Client: Which surface of the target does this nanobody cover?

Consultant: It covers strands, loops and a neighboring helical patch on a bacterial pyridoxamine 5'-phosphate oxidase family protein. All structures and binding outcomes here are computed, not measured.

Client: The target is: MNLREILREGGTGVIATAGKDGVVNTAIYAVPEVVGENLVVFGMTEGRTLDNVKENPNAAYLYISPDNRYSGARLTLRLKKIDDSGPLLEMKKEKLAKIIGEDSAEKLRYLATFEVVEVRPLI

The starting nanobody, our first reference, is: QVQLQESGGGLVQPGGSLRLSCAASGSLGEFVGMGWYRQTPGNQRELVATIYAKGLTEYADSLKGRFTISRENAENTVYLQMNSLKPEDTAIYYCKYEELGAHLPFIGYWGQGTQVTVSS

Modelled complex:
């Protein structure tokens, strides 16, 4: 299954995470960038999602395609690393700032890289 | 709830012009961008033009120079000026409004679409 074909821009994605205590959180996060064969990179802000994955590297991402609300996928994810600096992060912040302004774009503080351990149909 | 009102479509001869408008209303969040996509039967919607809150514009490469997007005085209304229209521009044109979510996703809303037909 080709992640790049599934994770096209313009859809809606929800990431689910939990801390050590197993309390689940969900948040709407933009579609991640596919890097390599089974790695995805999310831009992340400060918040409960980030706190959770630091304690528990397991996450799930439900993605609904822009074409059809019943098209998409469910990804099982495992955190591999979090970066708070680097050229990719700076490039994404610069692009975002041209759209929403520097103040809002500064909230993009991290890139979180996950391995895609399983891909399941949305429906 | 975001509501989008589109107008300005219709029938026009090749070489002619049309001006589409789209107004957003309702419970609007932090504005990111607003623009136009178009769709022919059996195909996915494709970008025509978008204007963003900070003034950046984005056009489909094939349409740059013929189409101009503009925004009225930092309001929630955008216009698409379409000049030198060709039969291949025949499509349903959809307004899209985008707002910023808490974790920086762009959350999009679509209009009902307006038909543009370019035919002799």
């Amino acid at each position: 299954m080709n992640l790049r074909e599934i994770l096209r821009e313009g859809g809606t994605g929800v990431i689910a995470t939990a801390g050590k205590d197993g309390v689940v959180n969900t948040a709407i996060y933009a579609v991640p960038e596919v890097v390599g064969e089974n790695l995805v990179v999310f831009g992340m802000t400060e918040g409960r999602t980030l706190d959770n994955v630091k304690e528990n590297p397991n996450a799930a991402y439900l993605y609904i395609s822009p074409d059809n609300r019943y098209s998409g996928a469910r990804l099982t994810l495992r955190l591999k690393k979090i970066d708070d600096s680097g050229p990719l992060l700076e490039m994404k912040k610069e692009k975002l700032a041209k759209i929403i302004g520097e103040d809002s774009a500064e909230k993009l503080r991290y890139l979180a890289t996950f391995e895609v351990v399983e891909v399941r149909p949305l429906i | 709830q975001v509501q989008l009102q589109e107008s300005g479509g219709g029938l026009v001869q090749p070489g002619g012009s049309l001006r589409l408008s789209c107004a957003a209303s309702g419970s609007l969040g932090e504005f990111v961008g607003m623009g136009w996509y178009r769709q022919t039967p059996g195909n996915q919607r494709e970008l025509v033009a978008t204007i963003y809150a900070k003034g950046l514009t984005e056009y489909a490469d094939s349409l740059k120079g013929r189409f101009t997007i503009s925004r009225e005085n930092a309001e929630n209304t955008v216009y698409l000026q379409m000049n030198s229209l060709k039969p291949e521009d025949t499509a349903i044109y959809y307004c899209k409004y985008e707002e910023l979510g808490a974790h920086l996703p762009f959350i999009g809303y679509w209009g009902q679409g307006t038909q543009v037909t370019v035919s002799s």

Numbering each chain sequentially, how do they meet?

Consultant: The binder's CDR3 reaches from target Ile28, Tyr29 and Ala30, past Thr45, to Leu96, Ile99 and Ile100 in the helical patch. CDR1 and CDR2 also meet that patch.

Client: How does the first trial go, with His103→Thr and Leu104→Gln in CDR3?

Consultant: It is a large predicted loss. Binder His103 hydrogen-bonds to target Tyr29 and Thr45, and binder Leu104 rests against target Thr45, Lys107 and Leu108. The variant has no reliable pose, so lost reach and added polarity are only possible causes.

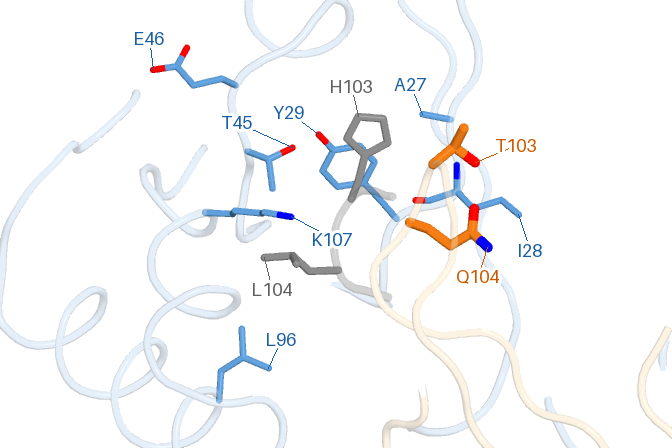
His103→Thr and Leu104→Gln overlaid on the earlier pose, with old side chains gray, new ones orange, and target residues including Tyr29, Thr45 and Lys107 blue. Each close-up shows one of several predicted models, with close polar atoms joined by dashes; the text goes by what most predictions agree on, which may be fewer bonds.

Client: What about Glu30→His in CDR1, with His103→Val?

Consultant: The calculation strongly disfavors them. They replace the hydrogen-bond partners of target Ser104, Tyr29 and Thr45. No dependable pose emerges, and neither mutation can be singled out.

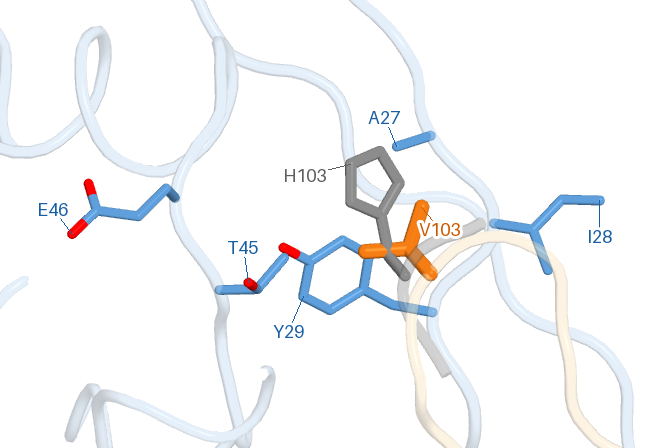
His103→Val beside target Tyr29 and Thr45.

Client: And Lys54→Gln in CDR2, with His103→Asp?

Consultant: The modelled interaction gets weaker. Binder Gln54 adds target Lys98 and Ile99 to lysine's contacts with Ile100 and Gly101, but Asp103 only grazes target Thr45. Losing histidine's hydrogen bonds may outweigh the additions.

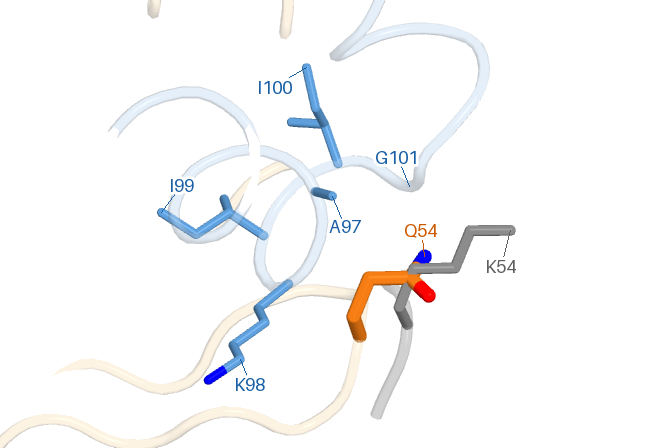
Lys54→Gln beside target Lys98 through Gly101.

Client: What does Val32→Leu do in CDR1?

Consultant: It is predicted to impair binding severely. Valine touches target Ile100, and the variant cannot be placed confidently. There may be no room for a longer side chain.

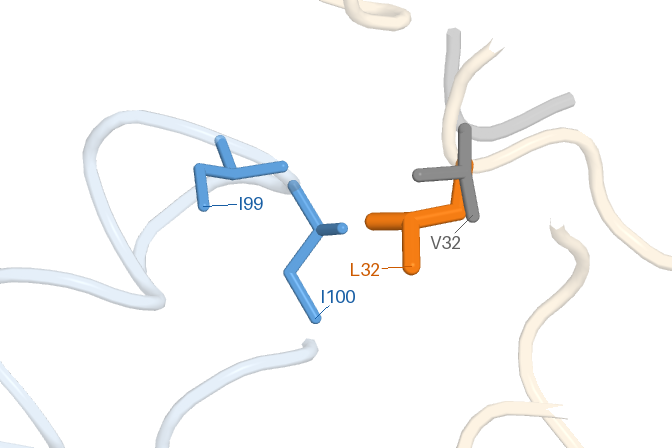
Val32→Leu beside target Ile99 and Ile100.

Client: How about Glu30→Leu with Tyr52→Trp in CDR2?

Consultant: The predicted loss is large. Leucine cannot keep glutamate's hydrogen bond to target Ser104, and tryptophan adds bulk where tyrosine meets target Ile99. Without a trustworthy pose, the cause stays open.

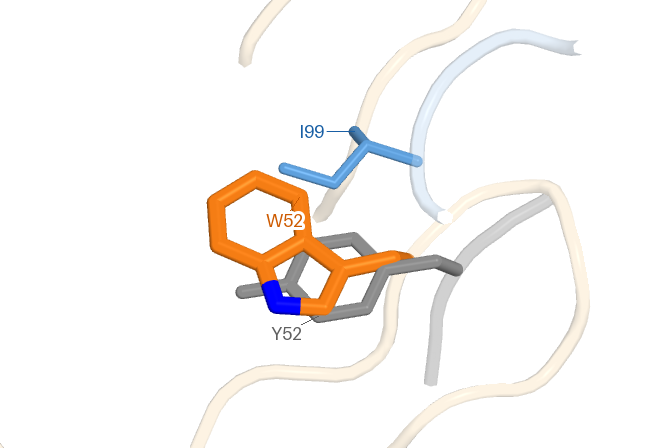
Tyr52→Trp beside target Ile99.

Client: And His103→Ile alone?

Consultant: The modelled interaction gets much weaker, with no settled pose. Isoleucine offers target Tyr29 and Thr45 neither a ring nor a polar group, which suggests that hydrophobic bulk is insufficient here.

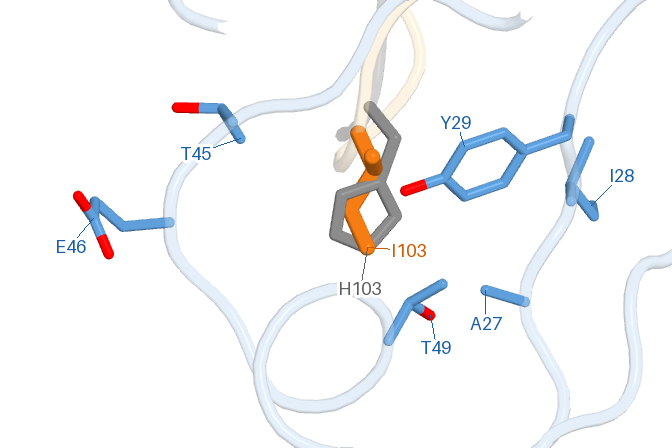
His103→Ile near target Tyr29 and Thr45.

Client: What happens with Leu104→Ile?

Consultant: It is strongly disfavored by the calculation. Leucine fits against target Thr45, Lys107 and Leu108, while its isomer yields no convincing pose. Branching closer to the backbone may spoil the fit.

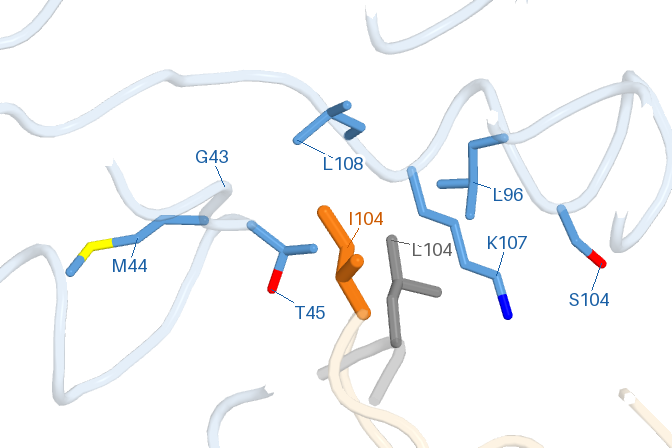
Leu104→Ile among target Thr45, Lys107 and Leu108.

Client: What about His103→Asn with Pro105→Gly?

Consultant: That is a predicted gain, and it becomes the reference. The pose shifts: Asn103 trades hydrogen bonds with target Tyr29 and Thr45 for one to the backbone of target Ala30, still touching Tyr29. Gly105 gives up most of proline's contact with target Ile28 through Ala30. Binder Ala102 gains a backbone hydrogen bond with target Ile28, and binder Leu104 reaches target Leu96, though CDR1 loses contacts. Glycine's flexibility may let the loop resettle.

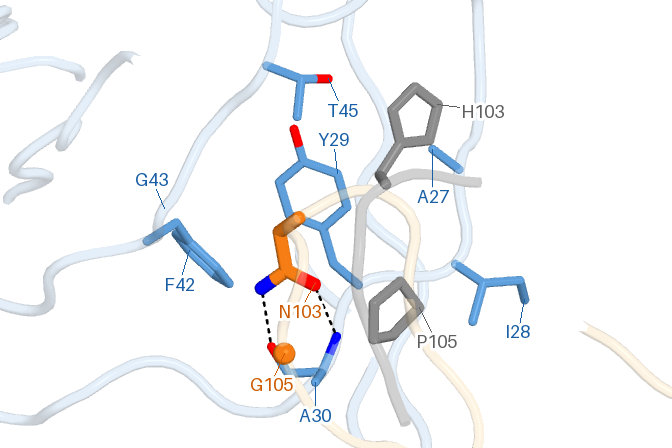
His103→Asn and Pro105→Gly near target Ile28, Tyr29 and Ala30.

Client: What if Asn103→His restores the histidine?

Consultant: The modelled interaction gets weaker. Histidine regains target Thr45 but loses the bond to target Ala30, and the shifted pose breaks binder Ala102's backbone bond. With Gly105 unchanged, this trial shows that asparagine itself contributes.

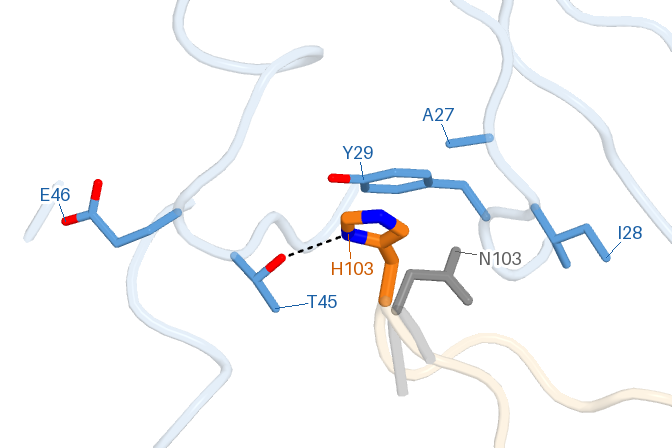
Asn103→His near target Ala27, Tyr29 and Thr45, with the old binder overlaid on the new pose.

Client: And Leu56→Arg in CDR2?

Consultant: Predicted binding is essentially unchanged, so the reference stays. Either side chain only brushes target Lys98, suggesting a peripheral position.

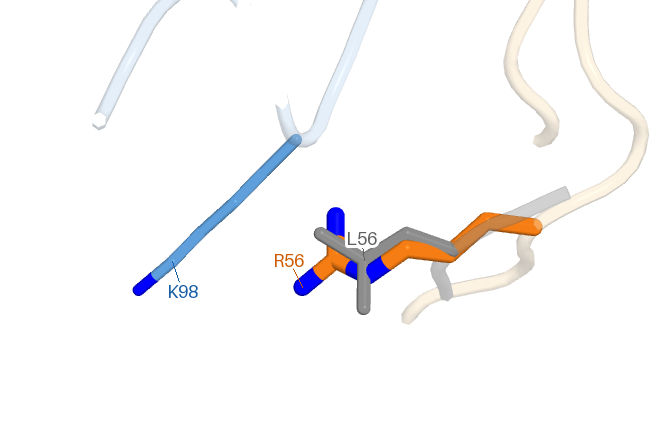
Leu56→Arg beside target Lys98.

Client: How does Leu104→Phe fare?

Consultant: It is predicted to improve binding and joins the reference. Phenylalanine keeps leucine's contacts with target Thr45, Leu96, Lys107 and Leu108 and adds Met44, so the ring probably fills this largely hydrophobic pocket more completely. Binder Glu30 and Val32 regain target Ser104 and Ile100, respectively, and Asn103 reaches target Phe42.

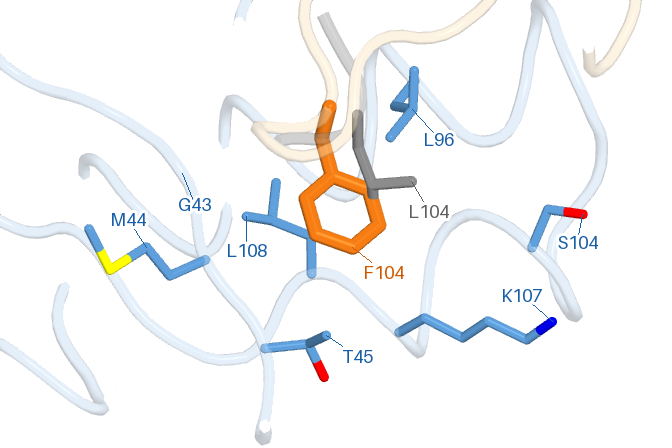
Leu104→Phe among target Met44, Thr45, Leu96 and Leu108.

Client: What about Ala102→Ile with Gly108→Ala, both in CDR3?

Consultant: The calculation is indifferent, and neither is kept. Their backbone hydrogen bonds to target Ile28 and Gly10 disappear, though they still touch target Tyr29 and Gly10. New bonds from the binder's framework to target Arg8 may compensate.

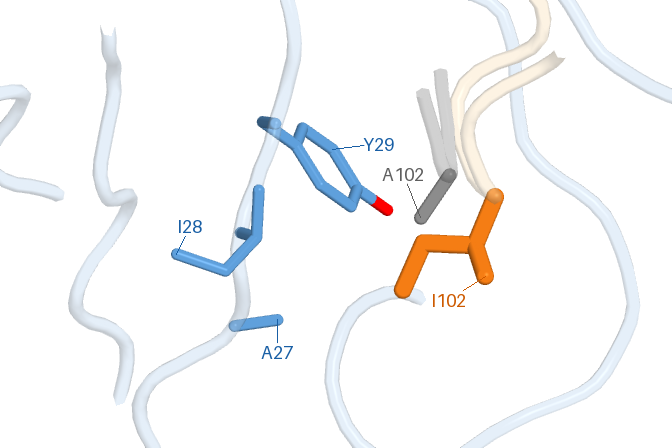
Ala102→Ile beside target Ile28 and Tyr29.

Client: And Tyr52→Ile with Phe104→Met?

Consultant: They give a predicted loss. Binder Ile52 still meets target Ile99, but Met104 misses target Met44, and Asn103 loses target Phe42 and its backbone bond with Gly43. A flexible chain may fill the pocket less well than a ring, though neither mutation is isolated.

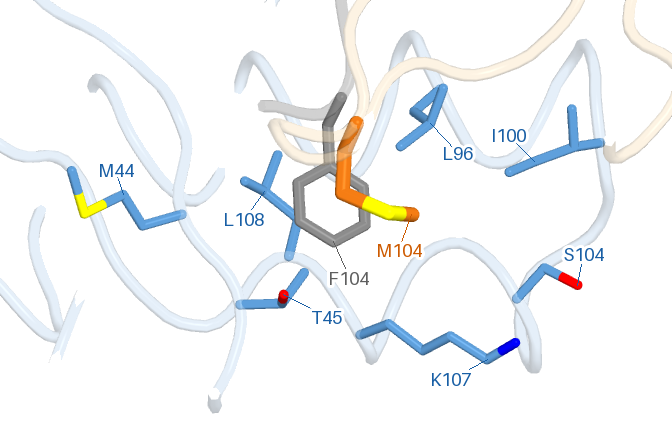
Phe104→Met among target Met44, Leu96 and Leu108.

Client: What comes of Lys54→Arg with Ile107→Thr in CDR3?

Consultant: The pair is disfavored by the calculation. Arginine loses lysine's backbone bond with target Ile99 and its contact with Gly101. Isoleucine spans target Thr12, Ile28 and Ala30, whereas the smaller, polar threonine keeps only Ile28. Either change could be responsible.

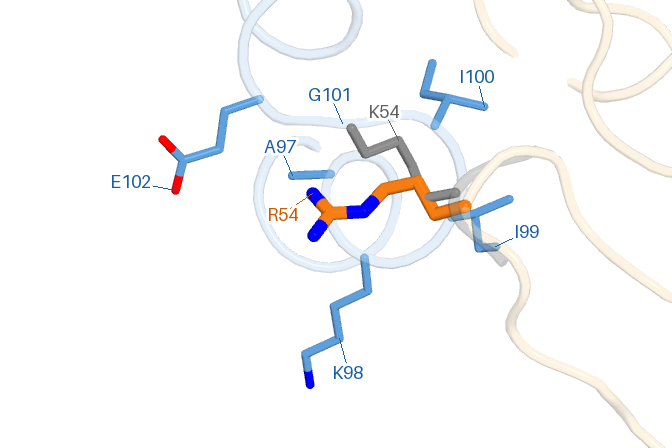
Lys54→Arg beside target Ile99, Ile100 and Gly101.

Client: And Lys54→Arg with Gly105→Thr?

Consultant: The modelled interaction gets far weaker. Arginine keeps lysine's contacts this time. Threonine leans on target Ala30, which glycine hardly reaches, while binder Ala102 loses its bond to target Ile28 and binder Ile107 leaves target Thr12. Threonine may distort the loop, but it is not tried alone.

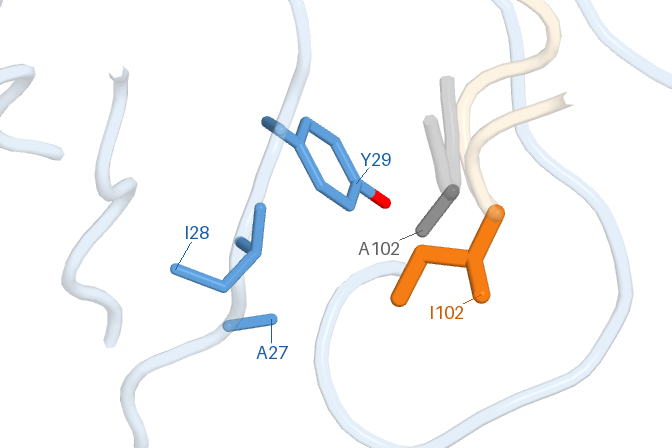
Ala102→Ile beside target Ala27, Ile28 and Tyr29.

Client: How about Glu98→Asp in CDR3, with Ala102→Ile?

Consultant: I need to correct the order of these two trials: this pair comes before the one with Gly105→Thr, against the same reference. It brings no clear predicted change and is not kept. Neither acidic side chain touches the target steadily. Binder Ile102 loses the backbone bond to target Ile28, while framework Gln44 gains contacts with target Arg8 and Asp67.

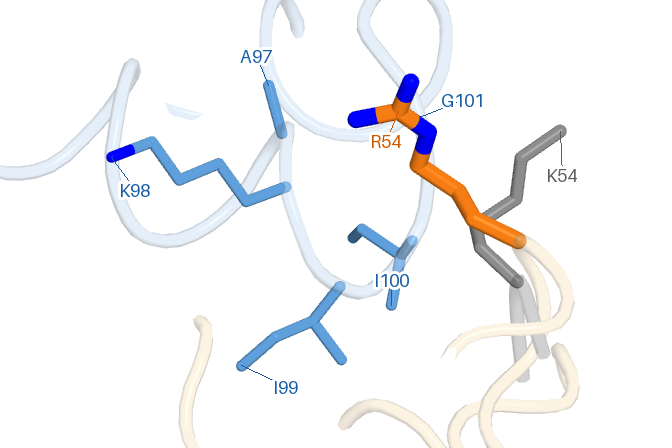
Lys54→Arg, from the trial with Gly105→Thr, near target Ala97 through Gly101.

Client: What does Ala102→Ile do by itself?

Consultant: Predicted binding stays level, so alanine remains. Isoleucine keeps target Tyr29 but drops the bond to Ile28, and binder Ile107 loses target Thr12. Those two contacts therefore seem dispensable, and cannot alone explain the loss in the Gly105→Thr trial.

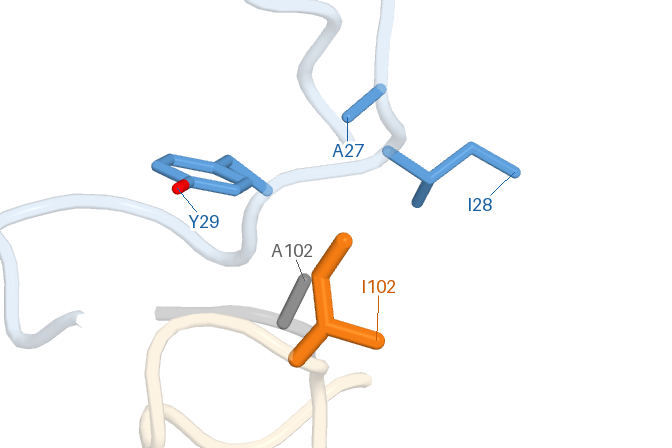
Ala102→Ile near target Ala27 through Tyr29.

Client: And Asn103→Gly?

Consultant: It is a large predicted loss. Glycine retains the backbone bond with target Gly43 but loses target Tyr29, Ala30 and Phe42, and binder Phe104 parts from target Leu96. Asparagine's side chain appears to anchor the loop.

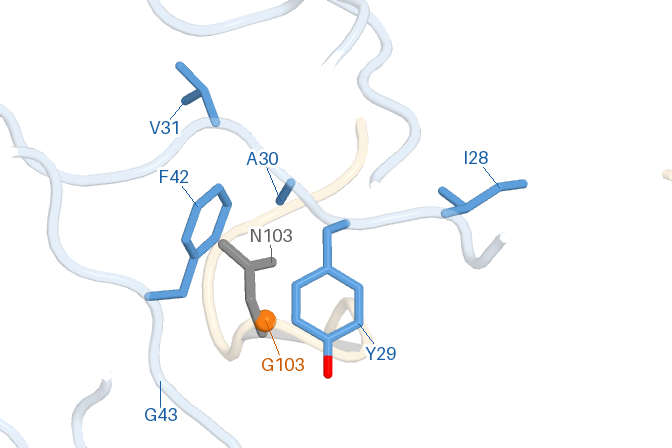
Asn103→Gly among target Tyr29, Ala30, Phe42 and Gly43.

Client: Which design comes out best overall?

Consultant: The one carrying His103→Asn, Leu104→Phe and Pro105→Gly. It is strongly favored over the start by the calculation, with moderate confidence in its interface.

Its sequence is: QVQLQESGGGLVQPGGSLRLSCAASGSLGEFVGMGWYRQTPGNQRELVATIYAKGLTEYADSLKGRFTISRENAENTVYLQMNSLKPEDTAIYYCKYEELGANFGFIGYWGQGTQVTVSS

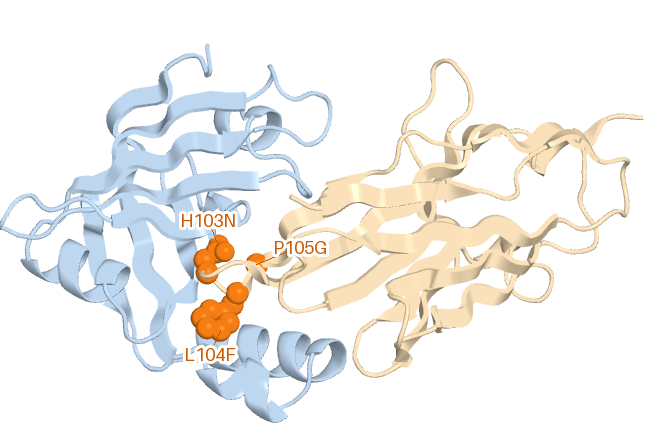
The final complex, with the target pale blue, the binder pale orange and side chains changed from the start as orange spheres.

Client: So what does this target want from a binder?

Consultant: The predictions favor an interface carried by CDR3. That means a small polar amide at binder position 103, bonding to the backbone of target Ala30, and an aromatic ring at 104, between target Met44, Leu96 and Leu108. Glycine at 105 accompanies them, though its own contribution is not isolated. Hydrophobic binder Leu100, Phe106 and Ile107 cover the surrounding surface, while binder Val32, Tyr52 and Lys54 meet target Ile99 and Ile100.

The predictions disfavor isoleucine or glycine at binder position 103, isoleucine at 104 and leucine at 32. Binder positions 56 and 102 tolerate the replacements tried, without gain. At the central positions, side-chain shape appears to matter as much as hydrophobicity.